The target is a minor tail protein, or possibly one domain of it, and the binder is a nanobody.

Target sequence: MAYQKSYRTVVPLEPGTDRDVALWLVRESFERKAEGDALVLVEFAHRDVDAADLPPKAEKQLGRPLTDFEFVEYTGVGRRAEAV

Starting nanobody: EVQLVESGGGLVQPGGSLTLSCAASGFTLADYDMAWYRQAPGKKRELVAGISIFLSTYYMDSVKGRFTISRDNAKNSVYLQMNSLRAEDTAVYYCARISWDPVTGLLTFHWGQGTLVTVSS

Here is the predicted structure of the unmutated complex.
Amino acid sequence: MAYQKSYRTVVPLEPGTDRDVALWLVRESFERKAEGDALVLVEFAHRDVDAADLPPKAEKQLGRPLTDFEFVEYTGVGRRAEAV
Amino acid sequence: EVQLVESGGGLVQPGGSLTLSCAASGFTLADYDMAWYRQAPGKKRELVAGISIFLSTYYMDSVKGRFTISRDNAKNSVYLQMNSLRAEDTAVYYCARISWDPVTGLLTFHWGQGTLVTVSS
């Protein structure tokens, strides 16, 4: 199996935030991380997550109630480009 | 004080062209991702085009091939070249500064006042 690495982040979004901009910027961030690992980003996906499924520390880390936000999980996979 | 001032809007016939400008002050443009949004009457504000600090660009599907976003960090300005304009492009266009907090993942925006583009026969 070729070397690969997974990337993951959960983004808190204020209601009304345009999710297309978040999608664009997170994908770029994962592409940059993959380049730094000498990999090519080959998978990128997203899904909504419930606040109840967040780590127990999430509200403390944000410093605001979780009910103020909508949450989107982004995931990606970087892989080595396959040789012929 | 962070300010974004849009200009270049106006009345144009279908098929025409306009160049929008966004003059930024109170911050260093090179440090921020920037975008153009638009809002037509009765519609939600929508992302039209974006340009990152790494010069990667985004375009909504309906404007690809017609609009070009660019930045001039030395002039602290962002531009939107709009060609082949259509009636559905009629909207108030807003420049936006995007801030990404890498610790929390939070996206925040600073908005300009907007410039009106009207495409009409």
């Amino acid at each position: 199996m070729a070397y690969q690495k997974s990337y993951r982040t959960v983004v808190p979004l204020e209601p009304g935030t345009d999710r297309d901009v978040a999608l664009w910027l997170v994908r770029e961030s994962f592409e940059r991380k993959a380049e730094g690992d000498a990999l090519v980003l080959v998978e990128f996906a997203h899904r909504d997550v419930d606040a109840a499924d967040l780590p127990p520390k999430a509200e403390k880390q944000l410093g605001r109630p979780l009910t103020d936000f909508e949450f989107v999980e982004y995931t990606g996979v970087g892989r080595r480009a396959e040789a012929v | 004080e962070v300010q974004l001032v849009e200009s270049g809007g106006g009345l144009v016939q279908p098929g025409g062209s306009l160049t929008l400008s966004c003059a930024a002050s109170g911050f260093t443009l090179a440090d921020y991702d920037m975008a153009w949004y638009r809002q037509a009457p009765g519609k939600k504000r929508e992302l039209v085009a974006g340009i990152s600090i790494f010069l990667s660009t985004y375009y909504m599907d309906s404007v690809k091939g017609r609009f070009t976003i660019s930045r001039d960090n030395a002039k602290n300005s962002v531009y939107l070249q709009m060609n082949s304009l259509r009636a559905e492009d009629t909207a108030v266009y807003y420049c936006a500064r995007i801030s990404w907090d890498p610790v929390t993942g939070l996206l925040t925006f600073h908005w300009g006042q907007g410039t009106l583009v009207t495409v009409s026969s």

The site centers on a target helix bearing nonpolar V21, A22, W24 and L25 among charged D20, E28 and R32. It also takes in a strand from T9 to P12, loop residues such as E14, D18 and F69, and Q61 and L62 on another helix.

All structures and binding effects here are predictions and may be mistaken. Numbering runs sequentially along each chain and follows no antibody scheme. Each variant is made from the working design, the best so far, and compared with it.

## Methionine at 52

S52→M replaces a CDR2 serine that rests against target W24 and hydrogen-bonds to E28. The calculation disfavors the variant, and serine stays. No reliable binding pose emerges. Methionine cannot reproduce the hydroxyl's bond and is probably too bulky for this spot.

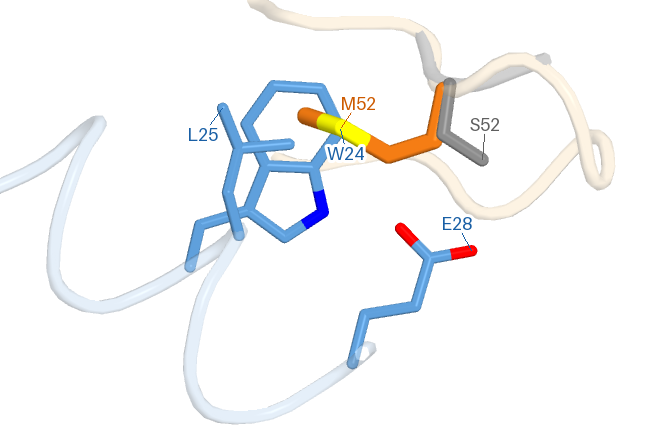
S52→M, laid onto the earlier pose, with the old side chain gray, the new one orange and target W24, L25 and E28 blue. Only one of the repeated predictions is pictured each time, with dashes for its possible hydrogen bonds; the description keeps to bonds found in a majority of the models.

## Tyrosine at 50

G50→Y puts a ring on a CDR2 glycine that only grazes target W24. This edit is strongly disfavored and is dropped. The nanobody has no dependable placement, which suggests that glycine's lack of a side chain lets the target helix come close.

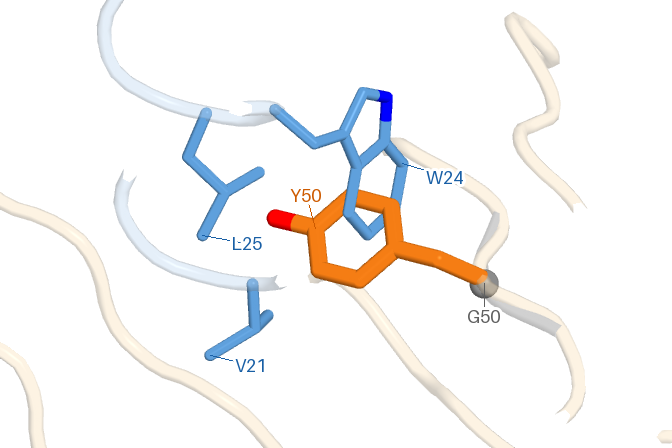
G50→Y, laid onto the earlier pose, beside target V21, W24 and L25.

## Histidine at 56

S56→H changes a CDR2 serine hydrogen-bonded to target W24. The calculation favors keeping serine. Histidine touches and bonds to target E28 instead. Binder S52 loses its packing against target W24, and binder W100 trades target V11 for S29, so the ring may unsettle the surrounding fit.

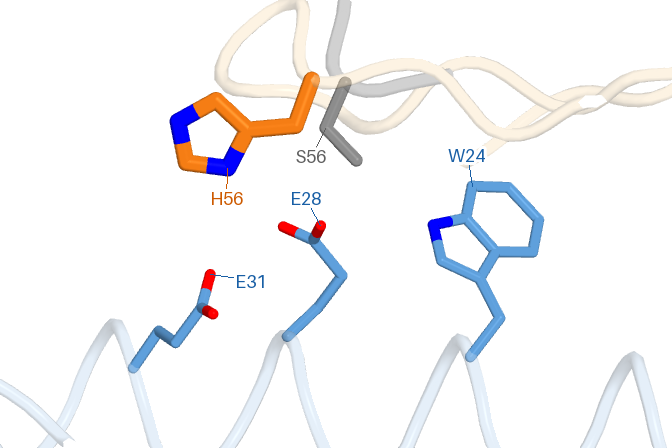
S56→H with target W24, E28 and E31.

## Tryptophan at 54

F54→W enlarges a CDR2 ring lying against target R32. The calculation is indifferent, and phenylalanine remains. Tryptophan reaches target E28 as well as R32, and binder W100 picks up target S29, but the added contact appears to be worth little.

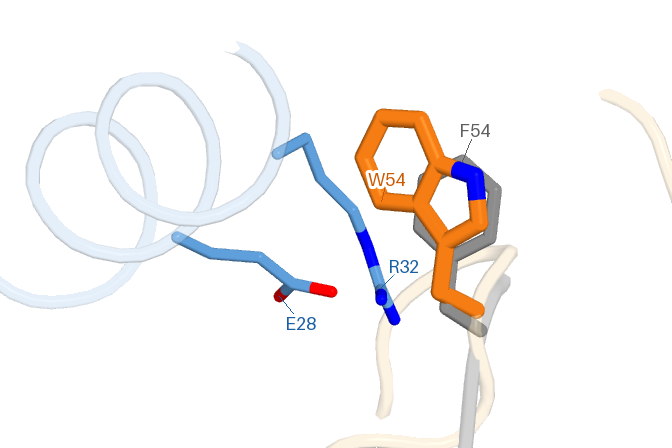
F54→W with target E28 and R32.

## Tyrosine at 98

I98→Y alters a CDR3 isoleucine that meets target L25. The variant is disfavored and set aside. It yields no trustworthy pose, perhaps because a long, rigid ring cannot fit where a compact aliphatic group meets the helix.

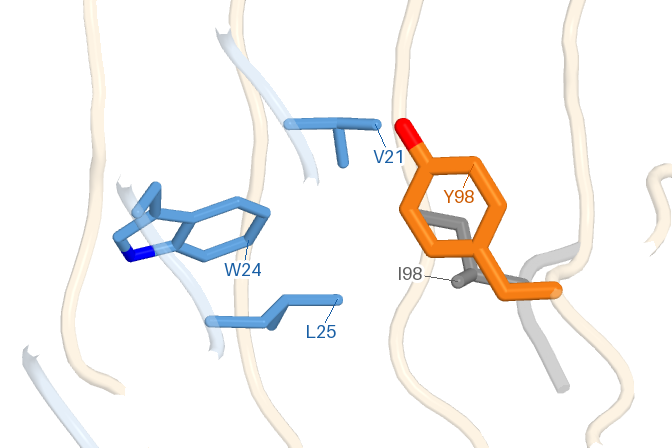
I98→Y, laid onto the earlier pose, near target V21, W24 and L25.

## Asparagine at 105

G105→N gives a side chain to a CDR3 glycine that brushes target V11 and P12. The calculation favors it, and it enters the working design. Asparagine hydrogen-bonds to target T9 and the backbone of V10, and lies against V11, which binder W100 no longer touches. An amide can both donate and accept hydrogen bonds, which probably suits the strand's available polar groups.

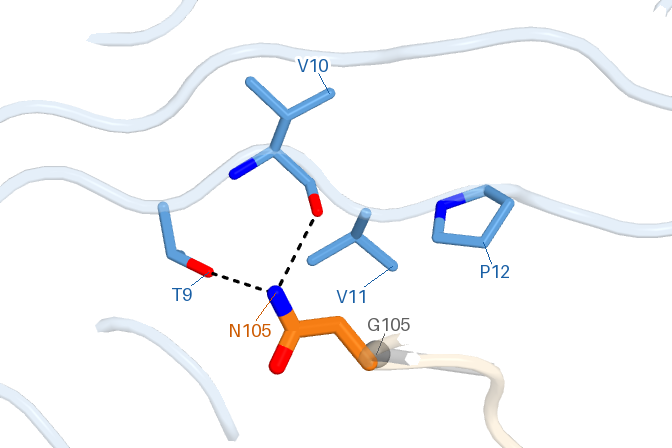
G105→N with target T9, V10, V11 and P12.

## Glutamine at 58

Y58→Q removes a CDR2 ring that leans on target W24 and, in the working design, hydrogen-bonds to D20. The result is strongly disfavored, so tyrosine stays. Glutamine still touches target W24 and bonds to E28, but the nanobody adopts a different pose. A flexible polar chain likely offers too little nonpolar surface to hold the original arrangement.

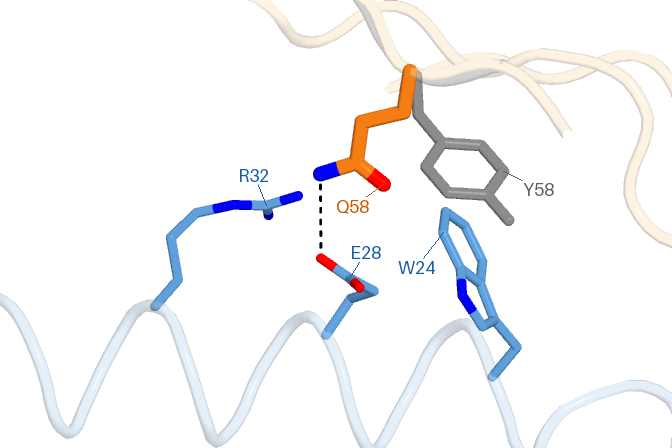
Y58→Q, with the old binder laid onto the new pose, beside target W24, E28 and R32.

## Leucine at 58

Y58→L exchanges the same tyrosine, partner to target D20 and W24, for an aliphatic residue. The calculation rates the two about equally, and the edit is not kept. Leucine holds the contact with target W24 without bonding to D20. Set beside glutamine, it suggests that nonpolar packing matters more here than the hydrogen bond.

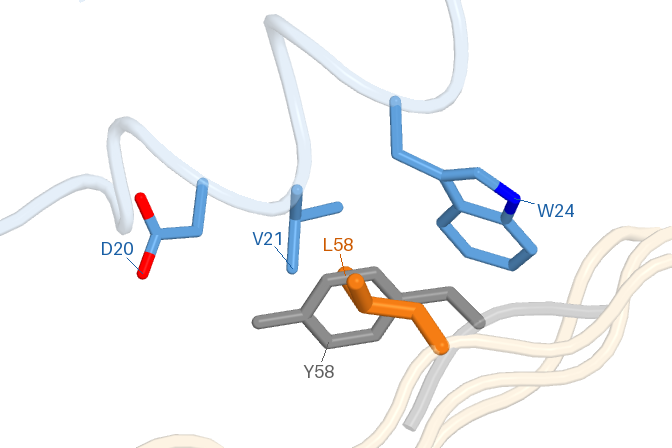
Y58→L with target D20, V21 and W24.

## Phenylalanine at 33

D33→F replaces a CDR1 aspartate in contact with target L25. Neither version is clearly favored, and aspartate remains. The ring spreads across target W24, L25 and E28, while binder N105 loses its packing with target V11. These changes may offset each other.

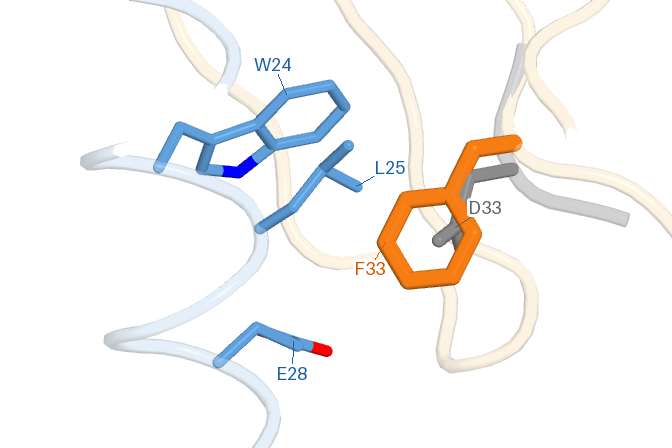
D33→F with target W24, L25 and E28.

## Threonine at 52

S52→T adds a methyl group to the CDR2 serine, which now touches and hydrogen-bonds to target E28. The calculation strongly disfavors the edit, and it is discarded. Threonine meets target W24 and loses the E28 bond, and the pose shifts. CDR3 gains bonds to target Q61 and V10, but binder D33 and W100 both leave target L25. As with methionine, extra bulk seems incompatible with serine's close approach.

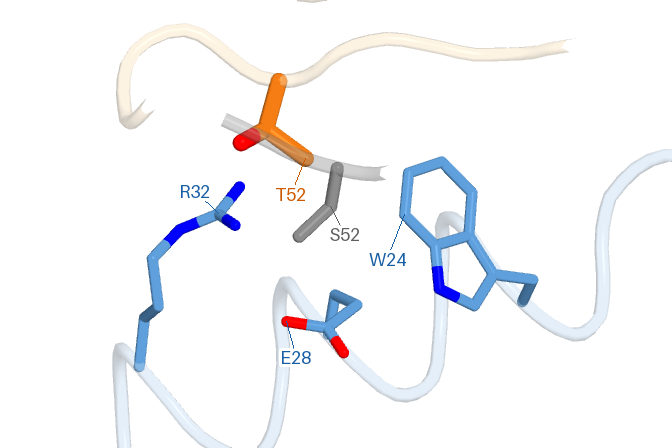
S52→T with target W24, E28 and R32.

## Arginine at 100

W100→R swaps out a CDR3 tryptophan lying across target L25, V26 and S29. This variant is favored and becomes the working design, with N105 retained. Arginine only skims target T9, V11, L25, V26 and S29, while binder S56 gains packing against target E28. The contacts do not readily explain the gain, though losing the rigid ring might let the rest of the interface settle.

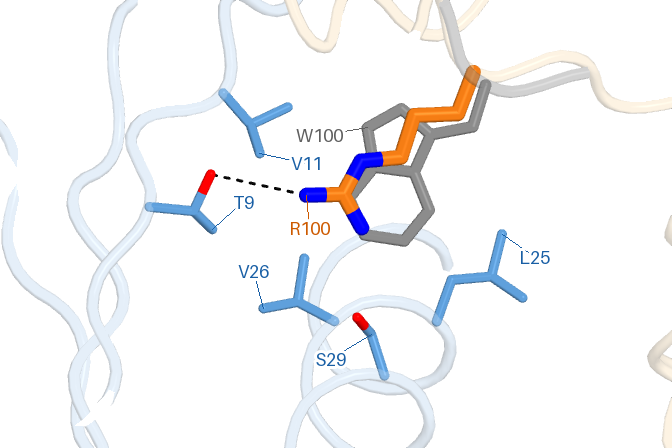
W100→R with target T9, V11, L25, V26 and S29.

## Leucine at 58, alongside R100

Y58→L now falls on a tyrosine that touches target D20 and W24 and bonds to D20. The outcome is essentially level, and tyrosine is retained. Leucine contacts target D20, V21 and W24, again suggesting that a sizeable nonpolar group is enough.

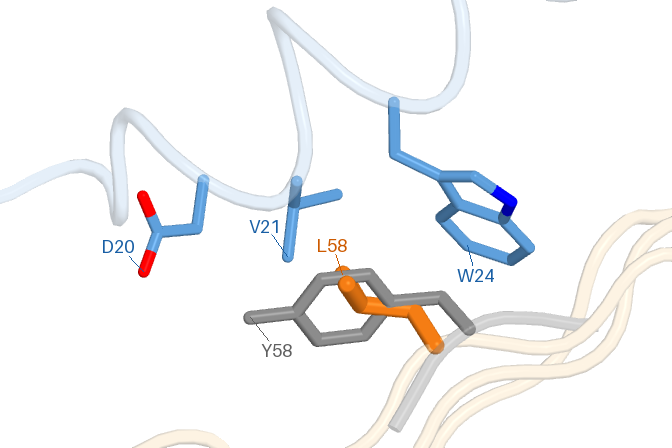
Y58→L in the R100 design, with target D20, V21 and W24.

## Tyrosine at 106

L106→Y changes a CDR3 leucine that sits against target P12 and F69. The calculation favors tyrosine, which is carried forward with N105 and R100. It keeps those partners and also touches and hydrogen-bonds to target E14, although binder F109 parts from target T17. The ring plausibly preserves the nonpolar fit while delivering a hydroxyl to the acidic residue.

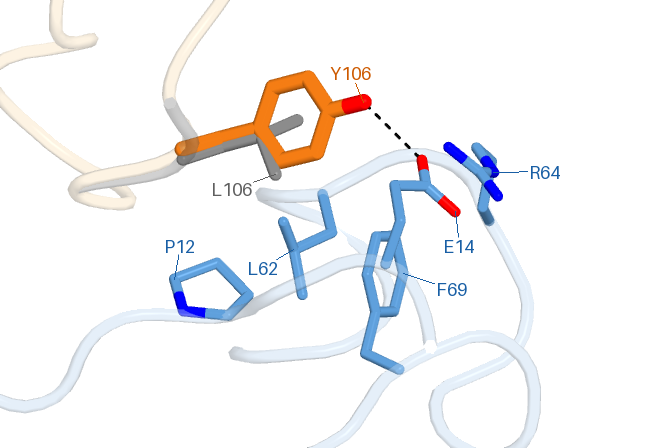
L106→Y with target P12, E14, L62, R64 and F69.

## Glycine at 54

F54→G strips away the CDR2 ring that meets target R32. The calculation registers little difference, and the working design stands. Glycine makes no lasting target contact, implying that the ring contributes little to predicted binding.

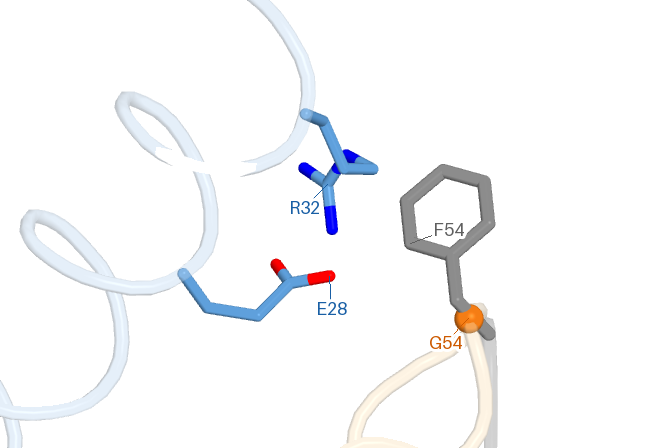
F54→G with target E28 and R32.

## Tryptophan at 54, alongside Y106

F54→W replaces that same neighbor of target R32, now with the edited CDR3 in place. It comes out neutral and is not adopted. Tryptophan again spans target E28 and R32. With both extremes of size tolerated, this position seems peripheral to recognition.

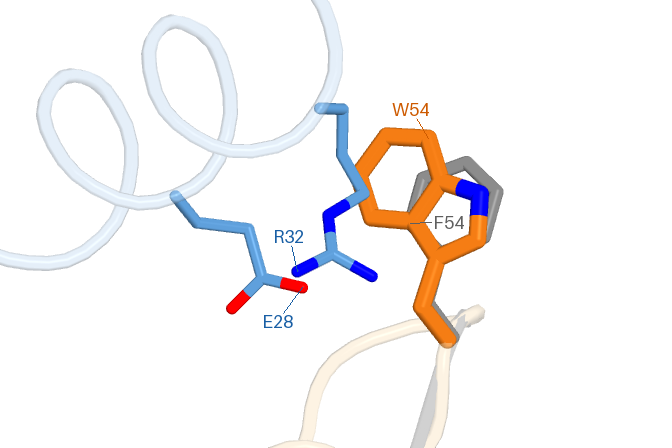
F54→W in the Y106 design, with target E28 and R32.

## Aspartate at 107

L107→D puts a charge where a CDR3 leucine contacts target A22. The variant is strongly disfavored, and leucine stays. No convincing pose is found. The likely cost is lost nonpolar packing, together with pulling a carboxylate out of water near the acidic target D18.

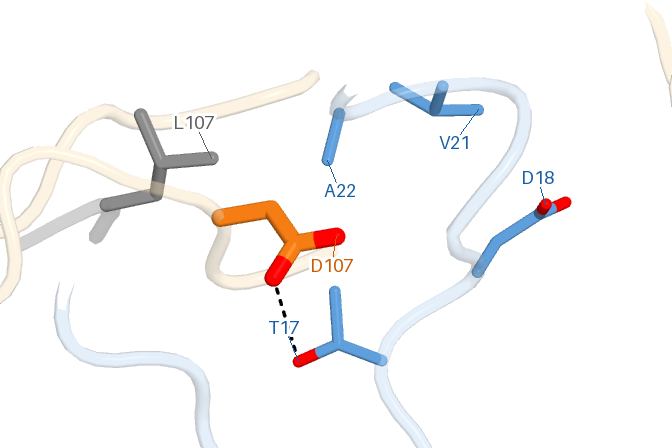
L107→D, laid onto the earlier pose, near target T17, D18, V21 and A22.

## Asparagine at 56

S56→N replaces a CDR2 serine that now bonds to target W24 and E28 and rests against E28. The calculation shows no real preference, so serine remains. Asparagine keeps the packing without the hydrogen bonds, which therefore look dispensable. Histidine's earlier penalty more likely reflects its size or shape.

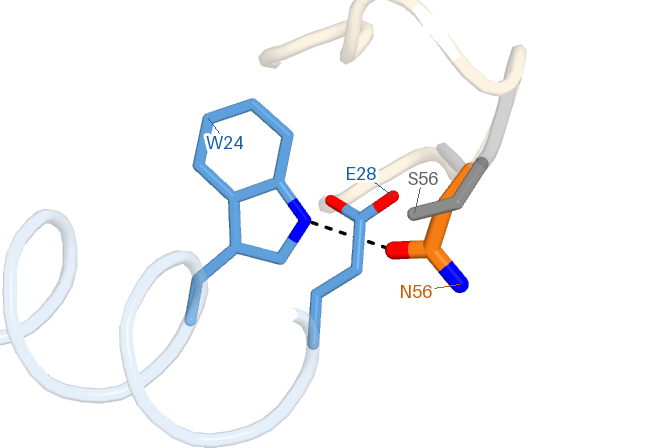
S56→N with target W24 and E28.

## Isoleucine at 103

V103→I lengthens a CDR3 valine that touches target Q61. The prediction hardly moves, and valine is kept. Isoleucine meets the same residue, while binder N105 goes from bonding with target T9 to simply touching it. The extra carbon apparently finds nothing new to engage.

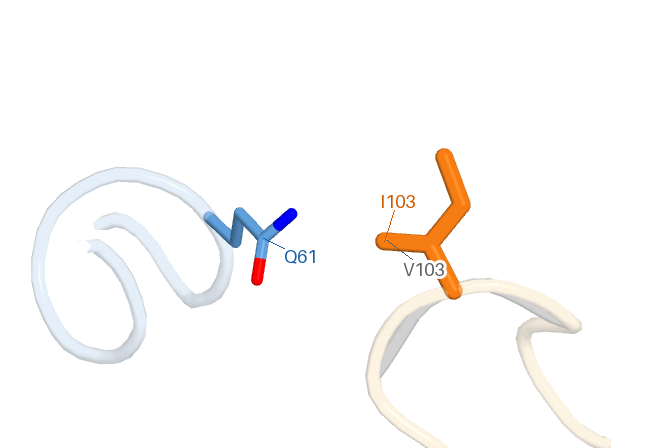
V103→I with target Q61.

## The resulting design

The best design overall carries W100→R/G105→N/L106→Y, all in CDR3. The calculation strongly favors it over the start and models its interface with confidence.

Final nanobody: EVQLVESGGGLVQPGGSLTLSCAASGFTLADYDMAWYRQAPGKKRELVAGISIFLSTYYMDSVKGRFTISRDNAKNSVYLQMNSLRAEDTAVYYCARISRDPVTNYLTFHWGQGTLVTVSS

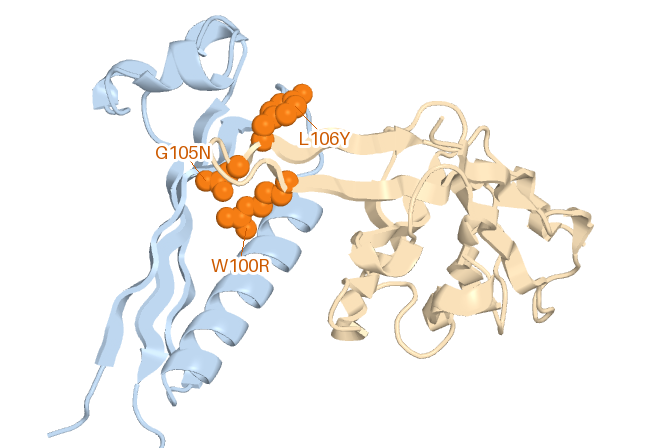
The whole final complex, with the target pale blue, the binder pale orange and binder side chains R100, N105 and Y106 as orange spheres.

Along the target helix, the predictions favor close nonpolar packing: binder I98 against target L25, binder L107 against target A22, and tyrosine or leucine at binder 58 against target W24. Beside the helix they favor well-placed polar groups, with binder N105 bonding to the target strand and binder Y106 bonding to target E14 while covering P12 and F69. At binder 100 they prefer arginine to tryptophan, for unclear reasons.

Binder positions 33, 54 and 103 tolerate the edits tried, and 56 accepts serine or asparagine. The predictions favor keeping the binder's small G50 and S52, and avoiding histidine at 56, glutamine at 58, tyrosine at 98 and aspartate at 107.